Side-chain choices for a minibinder against an enoyl-CoA hydratase/isomerase

This site mixes greasy side chains with hydroxyls, charges and exposed loop backbone, so a binder has to cover the nonpolar parts without stranding polar groups away from water. The target is an enoyl-CoA hydratase/isomerase family protein from Actinomycetes, and the binder is a helical protein of 68 residues. All structures and outcomes here come from computer prediction, and real binding may differ.

Target sequence: MIERESVDGVEVVRLAHGKVNALDVELVTAIVETFTALADGPARPVVLTGAGNAFCAGVDLRRVLDGGTSYVRRFMPALADAFEAVFNLGRPVVAAVNGHAIAGGCILVSACDHRVMGEAGRIGVTELAVGVPFPLSAMEILRFAAGDGPARRAVFDASTFTADEALIRGLVDEVVDSTDVVSRAVEVARRLSDSIPAETFQFTKRQLRHEVNGRLQRLRPAQDPIATRLWETALEDGAIGAYMERLRGG

Starting binder: WKEEVREHKEKLEKVKTEEEWNALYKEVNALFDRILAALSSPKDRAEAPQAQNDFVLLMLLHLAYGPD

Backbone model:
């Protein structure tokens, strides 16, 4: 599910789950475990990337349809925990967006400290087109990374963007040739780690995220059950299945 | 343009390998580049970007789950 490799003192964390790295309870649990282990281990900078044609294509809607509301209740808290685990790792984390980063995949990109994207993929948040809301962590991280205006527009557009459009919108920090994405991300991660004392980086990162984390602590217990119930309603009312059929019907 | 999009969706149903998938993805990007460059009507200019977005999402579903 997750592959790890050391490249020039940078820990490359590669999502390798199915063909498109779709988020299910197993993958999100593995993300939390991996980032917890990284926090307890050597203070190496991190690159987060995907195997294959996608960085991460978002929530595995087939698993949601098959698992029903009991799966949704188990999955949604684990998803939110995974977003926060990436967001709060106390060292440089650079996204190597090797391909498509859709919905929760876009949120994982947004949780990183710097975001390098290849030319060929698309990125965006499609939740509202599916008929489902965001857990609070996803909304807060997107707003933090892109700014309130661009985040609002991306959310209500409920669509995907090319790498060049994503750069203009503030969804990524740089666009490179697709063959250079991982090597460029490693270069940036190394530079941040080499040029900034580790404790200074950690403190500054925590300082920047302080208000987001404060809101999550205060508001997540009340808001996330509402978001989970809205996912359940979208599942029960057939909105999720209808979305998938609309894509096939054109 | 809509007929061309439909024809490419039919091609997707026949894709069996990642190499074929990658080739079709390039064709679809080129197709929509031509469509968007040639459109003048406000209705078509609004619809074509959504159709492109939906096609890419459909291709990801096909990669993840096969033609079903």
């Amino acid at each position: 599910m997750i592959e790890r490799e050391s490249v020039d003192g940078v820990e490359v964390v590669r999502l390798a789950h199915g063909k498109v790295n779709a988020l299910d309870v197993e993958l999100v649990t593995a993300i939390v475990e991996t980032f917890t282990a990284l926090a307890d281990g050597p203070a190496r900078p991190v690159v987060l990337t995907g195997a294959g044609n996608a960085f991460c294509a978002g929530v595995d809607l087939r698993r949601v349809l098959d698992g029903g509301t009991s799966y949704v209740r188990r999955f949604m808290p684990a998803l939110a925990d995974a977003f926060e685990a990436v967001f709060n790792l106390g060292r440089p984390v650079v996204a190597a967006v090797n391909g498509h980063a859709i919905a929760g995949g876009c949120i994982l990109v947004s949780a990183c400290d710097h975001r390098v994207m290849g030319e060929a993929g698309r990125i965006g948040v499609t939740e509202l087109a599916v008929g489902v809301p965001f857990p609070l962590s996803a909304m807060e991280i997107l707003r933090f990374a892109a700014g309130d205006g661009p985040a609002r527009r991306a959310v209500f557009d409920a669509s995907t963007f090319t790498a060049d459009e994503a750069l203009i919108r503030g969804l990524v920090d740089e666009v490179v040739d697709s063959t250079d994405v991982v090597s460029r991300a490693v270069e940036v991660a190394r530079r941040l780690s080499d040029s900034i004392p580790a404790e200074t980086f950690q403190f500054t990162k925590r300082q920047l995220r302080h208000e987001v984390n404060g809101r999550l602590q205060r508001l997540r217990p009340a808001q996330d059950p509402i978001a989970t119930r809205l996912w359940e309603t979208a599942l029960e009312d057939g909105a999720i299945g209808a979305y998938m059929e609309r894509l096939r019907g054109g | 343009w809509k007929e061309e999009v439909r024809e490419h969706k039919e091609k997707l149903e026949k894709v069996k390998t990642e190499e074929e998938w990658n080739a079709l993805y390039k064709e679809v990007n080129a197709l929509f580049d031509r469509i968007l460059a040639a459109l003048s009507s406000p209705k078509d200019r609004a619809e074509a970007p959504q159709a492109q977005n939906d096609f890419v999402l459909l291709m990801l579903l096909h990669l993840a789950y096969g033609p079903d």

The binder makes most of its contacts through its third helix, with some from the second. Each mutant is made from the running best and compared with it.

1. Under the Leu57Met substitution, interaction with the target is predicted to be unaffected. Methionine, on the third helix, lies against the target's Ile102 and Leu247 just as leucine does, and its similar size and greasiness probably make it a fair replacement. The starting design remains the running best.

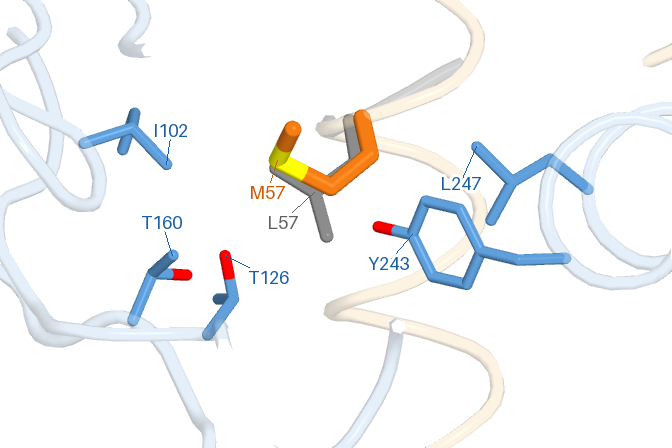
Leu57Met near target Ile102 and Leu247, with the old side chain gray, the new one orange and target residues blue. The close-ups each come from a single predicted structure, whose polar contacts are dashed; the text goes by what most predictions agree on, which may be fewer bonds.

2. Swapping in Asn53Glu is expected to leave a weaker binder. On the third helix, the binder's Asn53 hydrogen-bonds to the hydroxyls of target Ser159 and Thr160 and to the Thr160 backbone. Glutamate loses the bond to the Thr160 hydroxyl, and binder Tyr25 loses its bond to the target's Ala120 backbone. Extra length and charge may both fit poorly.

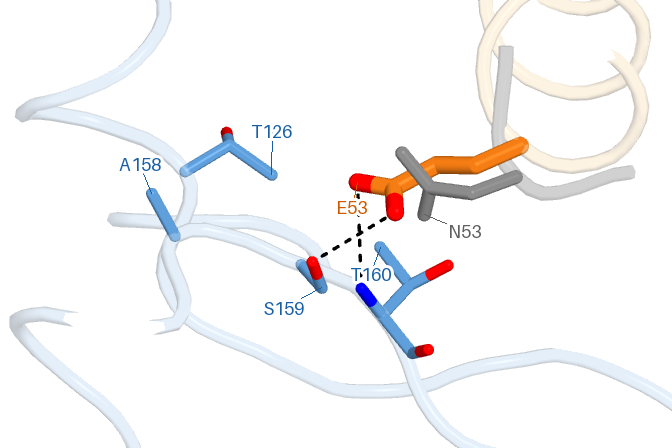
Asn53Glu beside target Ser159 and Thr160.

3. The Tyr25Asp mutant looks, in the model, like a worse binder than the running best. Tyrosine reaches from the second helix to rest on target His100 and hydrogen-bond to the Ala120 backbone. Aspartate only grazes His100, apparently too short for either job, and new contacts along the third helix do not make up for it.

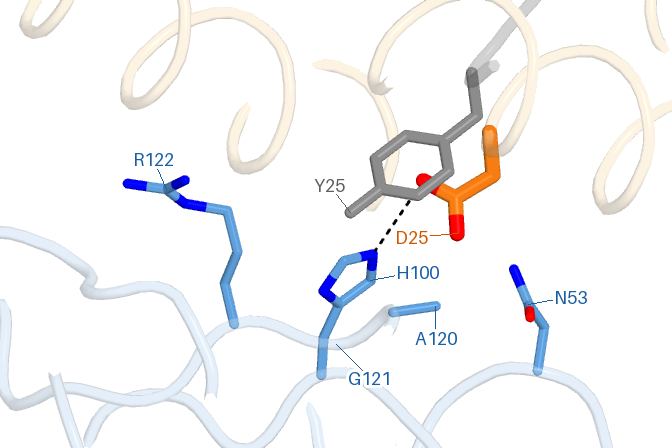
Tyr25Asp with target His100 and Ala120.

4. According to the prediction, Ala64Leu binds worse than the running best. Alanine, late in the third helix, touches target Val20, and leucine adds Ala22. However, binder Trp21 loses contact with the target's Asn53, and Tyr25 again loses its backbone bond, so the added bulk may shift how the second helix sits.

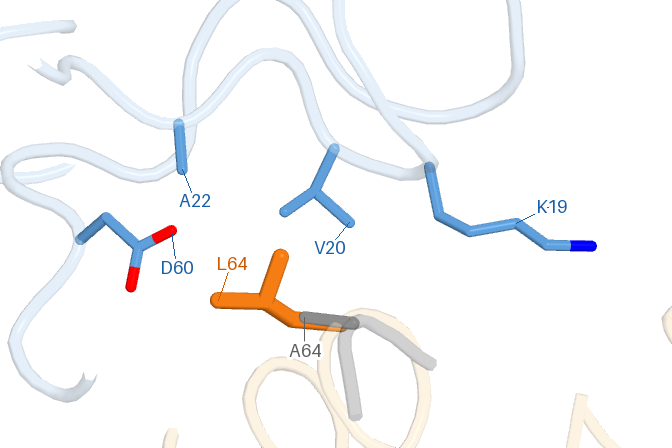
Ala64Leu near target Val20 and Ala22.

5. Predicted binding strength for Asn53Asp seems lower than for the running best. Aspartate keeps the bonds to target Thr160 and gains a salt bridge with Arg122, but gives up the bond to Ser159. Since both acids lose ground, this spot probably prefers a neutral amide, which can donate hydrogen bonds as well as accept them and costs less to bury.

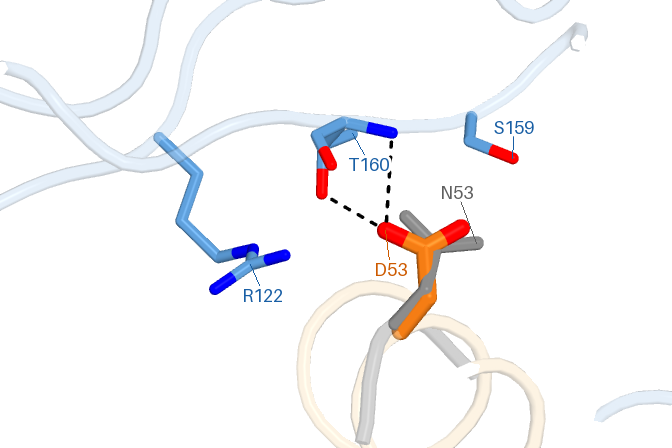
Asn53Asp among target Arg122, Ser159 and Thr160.

6. Under Tyr25Gln, the modelled interaction is strongly disfavoured. The mutant has no reliable bound pose, so there are no new contacts to compare. Both replacements suggest that the tyrosine ring on target His100 and the bond to Ala120 matter, though why glutamine fares worse than aspartate is unclear.

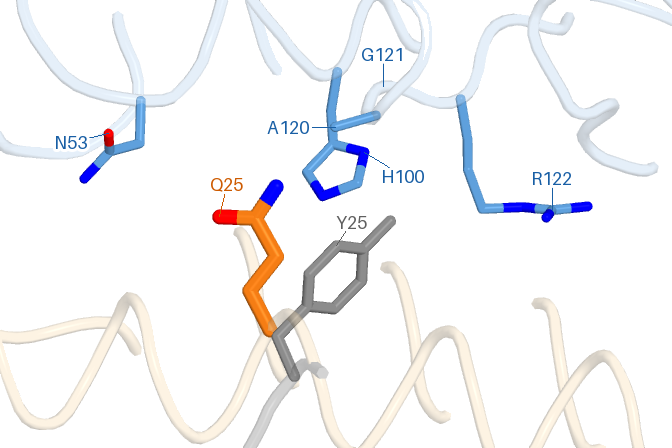
Tyr25Gln with target His100, Ala120 and Arg122.

7. Swapping in Ala64Gln gives a stronger predicted binder. Glutamine keeps the contact with target Val20 and adds a hydrogen bond to target Asp60. Unlike leucine, it offers a polar tip and leaves the second helix's contacts intact, which may explain the difference. This becomes the running best.

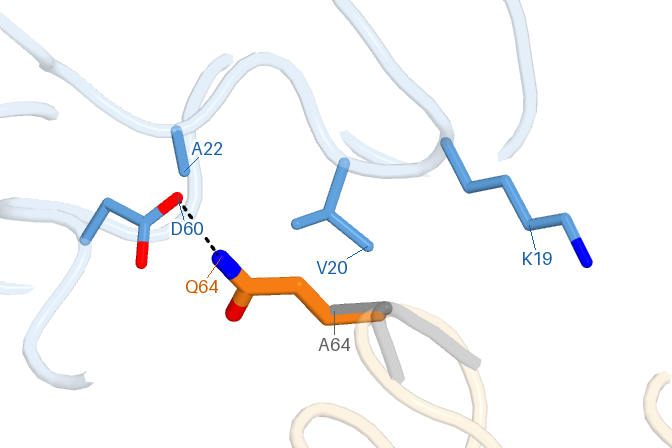
Ala64Gln near target Val20 and Asp60.

8. The Val56Phe mutant looks like a better binder than the running best in the prediction. Valine, midway along the third helix, touches only target Arg122, while phenylalanine also reaches His100, Ile102 and Thr160. The broad ring seems to fill space that valine leaves open. It is carried forward with Gln64.

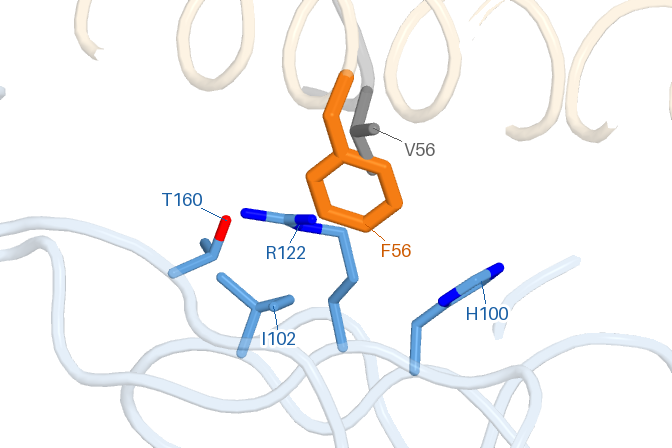
Val56Phe among target His100, Ile102, Arg122 and Thr160.

9. According to the prediction, Pro49Lys binds better than the running best. Proline, early in the third helix, has no lasting contact with the target, whereas lysine forms a salt bridge with target Glu165. Binder Trp21 also settles onto target His100. The charge pair is the likeliest cause, although removing proline could help the helix too. Lys49 joins the running best.

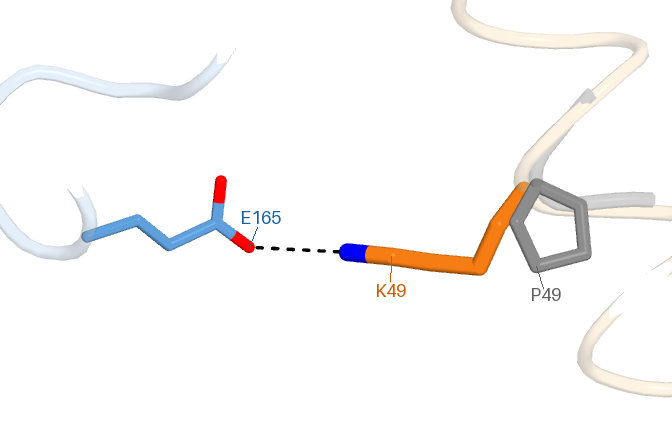
Pro49Lys beside target Glu165.

10. Computed binding strength for Leu57Thr seems lower than for the running best. Leucine now rests on target Thr126 and Leu247; threonine trades Thr126 for Tyr243, and the binder's Asn53 loses its bond to target Ser159. A shorter, more polar side chain probably fills this space less well, so leucine stays.

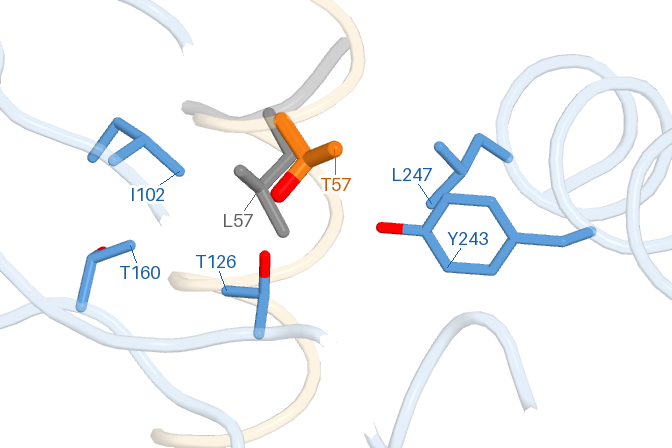
Leu57Thr with target Thr126, Tyr243 and Leu247.

11. Under Leu57Met, now on the updated binder, the predicted interaction is again unaffected. Methionine keeps target Leu247 and exchanges Thr126 for Ile102, apparently an even trade. The running best is unchanged.

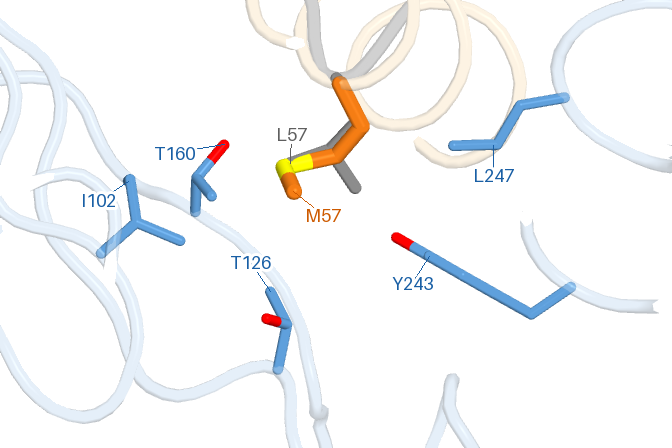
Leu57Met with target Ile102, Thr126 and Leu247.

12. Swapping in Phe56Met is expected to leave a much weaker binder. Methionine holds target Arg122 but loses His100, Ile102 and Thr160, and the binder's Asn53 loses its bonds to Ser159 and the Thr160 backbone. Taken with valine, this suggests that greasiness is not enough here: the ring's shape seems to matter, and may also steady the neighbouring hydrogen bonds.

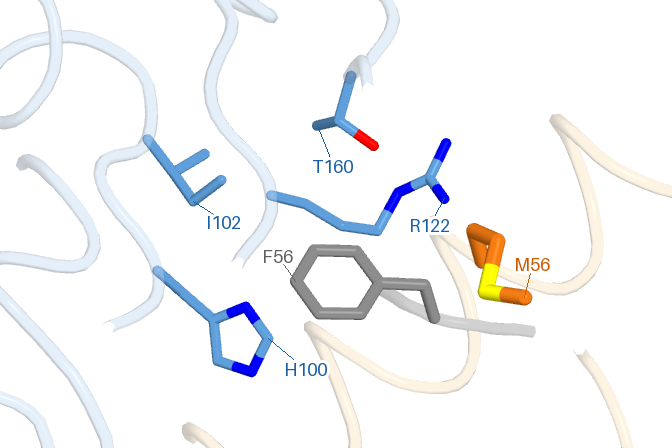
Phe56Met among target His100, Ile102, Arg122 and Thr160.

13. The Asp68Glu mutant looks, as modelled, like neither a better nor a worse binder than the running best. Both acids, at the binder's C-terminus, merely brush target Arg62 and Arg248. Opposite charges nearby probably count for little when a loose chain end forms no steady pair with them.

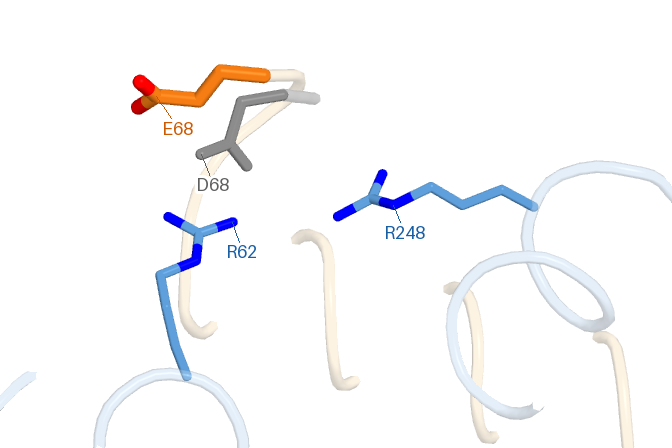
Asp68Glu near target Arg62 and Arg248.

14. According to the prediction, Asp68Trp binds about as well as the running best. The faint arginine contacts give way to a hydrogen bond from this residue's backbone to target Lys19, which needs no particular side chain. The terminus appears indifferent to charge and size, and Asp68 stays.

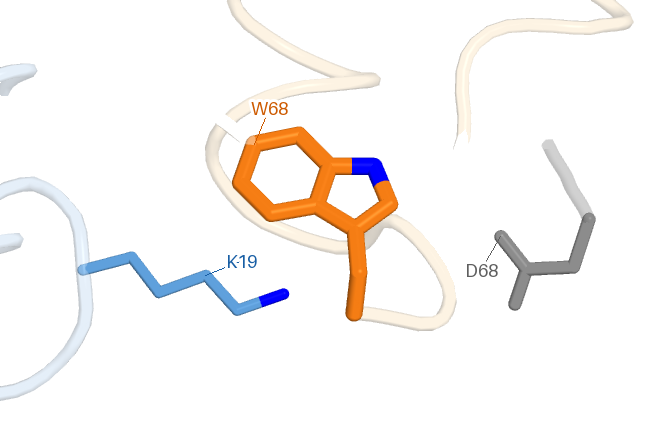
Asp68Trp near target Lys19, with the old binder laid onto the new pose.

15. Predicted binding strength for Leu57Gly seems lower than for the running best. Glycine loses target Thr126 and hardly reaches Leu247, while binder Leu60 comes off target Ala57. Removing the side chain probably leaves a gap, and glycine also tends to loosen a helix.

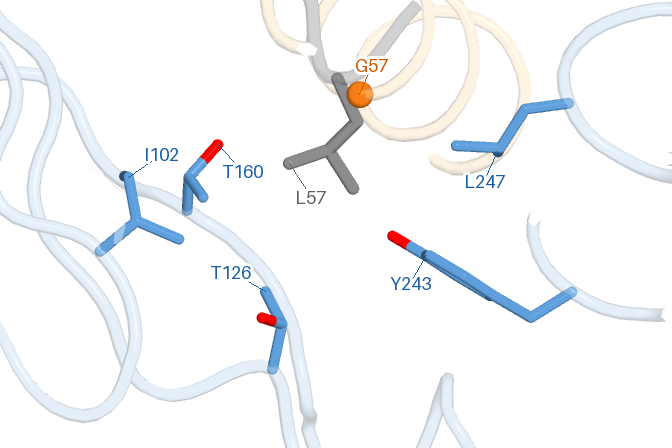
Leu57Gly with target Thr126 and Leu247.

16. Under Leu60Ile, the computed interaction is essentially unaffected. The binder's Leu60, on the third helix, touches target Ala57 and Ile102. Isoleucine keeps Ile102 and exchanges Ala57 for His100, which binder Trp21 no longer touches. The isomers seem to share out the same packing differently, and leucine is retained.

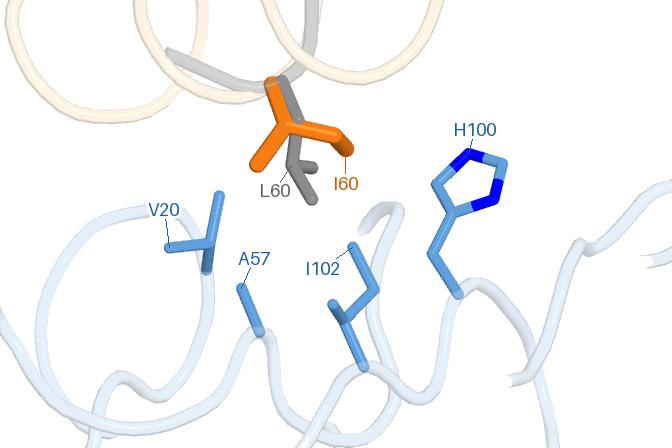
Leu60Ile with target Ala57, His100 and Ile102.

17. Swapping in Leu57Phe leaves a far weaker predicted binder. The ring keeps target Thr126 and Leu247 and adds Thr160, but other contacts go: binder Asn53 with target Ser159, binder Leu60 with target Ala57, and binder Tyr65 with target Asp60, where the packing is lost. Phenylalanine is probably too bulky and pushes the helix out of place.

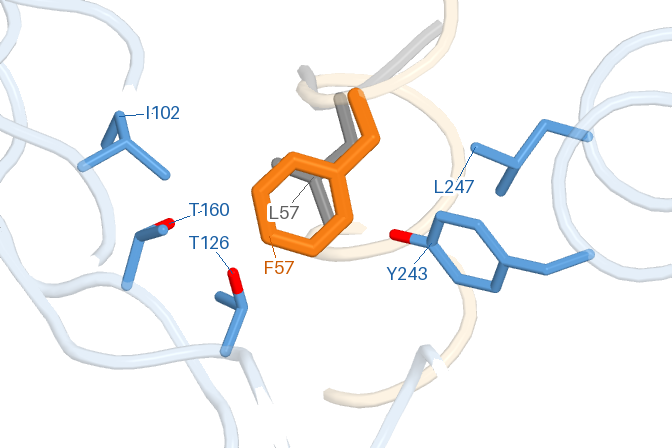
Leu57Phe with target Thr126, Thr160 and Leu247.

18. The Leu58Tyr mutant looks, in the prediction, about as good a binder as the running best. Both side chains extend from the third helix onto target Leu247 and Arg248, though binder Leu63 loses contact with the target's Asn53. There seems to be room for a ring but no reward for it, so leucine stays.

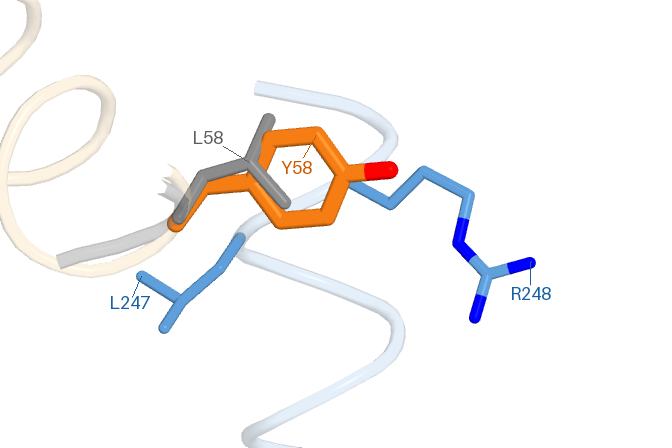
Leu58Tyr against target Leu247 and Arg248.

The best design overall is mutant 9, which combines Ala64Gln, Val56Phe and Pro49Lys. It is predicted to bind far better than the starting design, and its interface is modelled with confidence.

Final binder: WKEEVREHKEKLEKVKTEEEWNALYKEVNALFDRILAALSSPKDRAEAKQAQNDFFLLMLLHLQYGPD

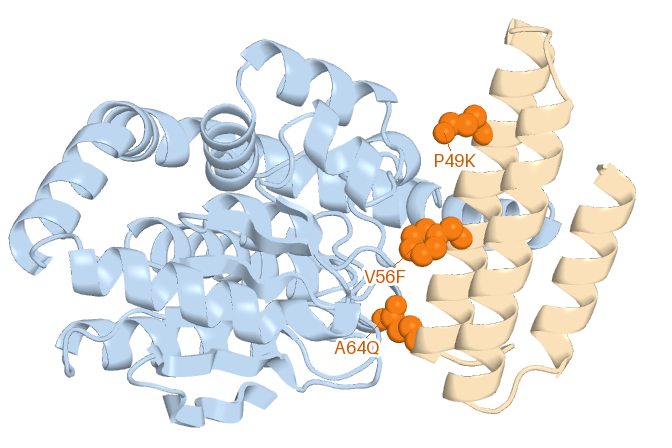
The final complex, with the target pale blue, the binder pale orange and side chains that differ from the start as orange spheres.

The predictions favor a binder with an aromatic ring at position 56, spread over target His100, Ile102, Arg122 and Thr160, and a medium-sized, flexible hydrophobe at 57, leucine or methionine, against target Leu247. They also favor Tyr25 reaching the target's His100 and Ala120 backbone, a neutral Asn53 bonded to target Ser159 and Thr160, and Lys49 paired with target Glu165. Glutamine is preferred at 64 beside target Val20, although its bond to target Asp60 is absent from the final model and may not be the whole explanation.

Binder positions 58, 60 and 68 tolerate the substitutions tried. The predictions argue against acids at 53, smaller polar residues at 25, leucine at 64, valine or methionine at 56, and glycine, threonine or especially phenylalanine at 57. An added contact seems to help only when the surrounding packing and hydrogen bonds survive it.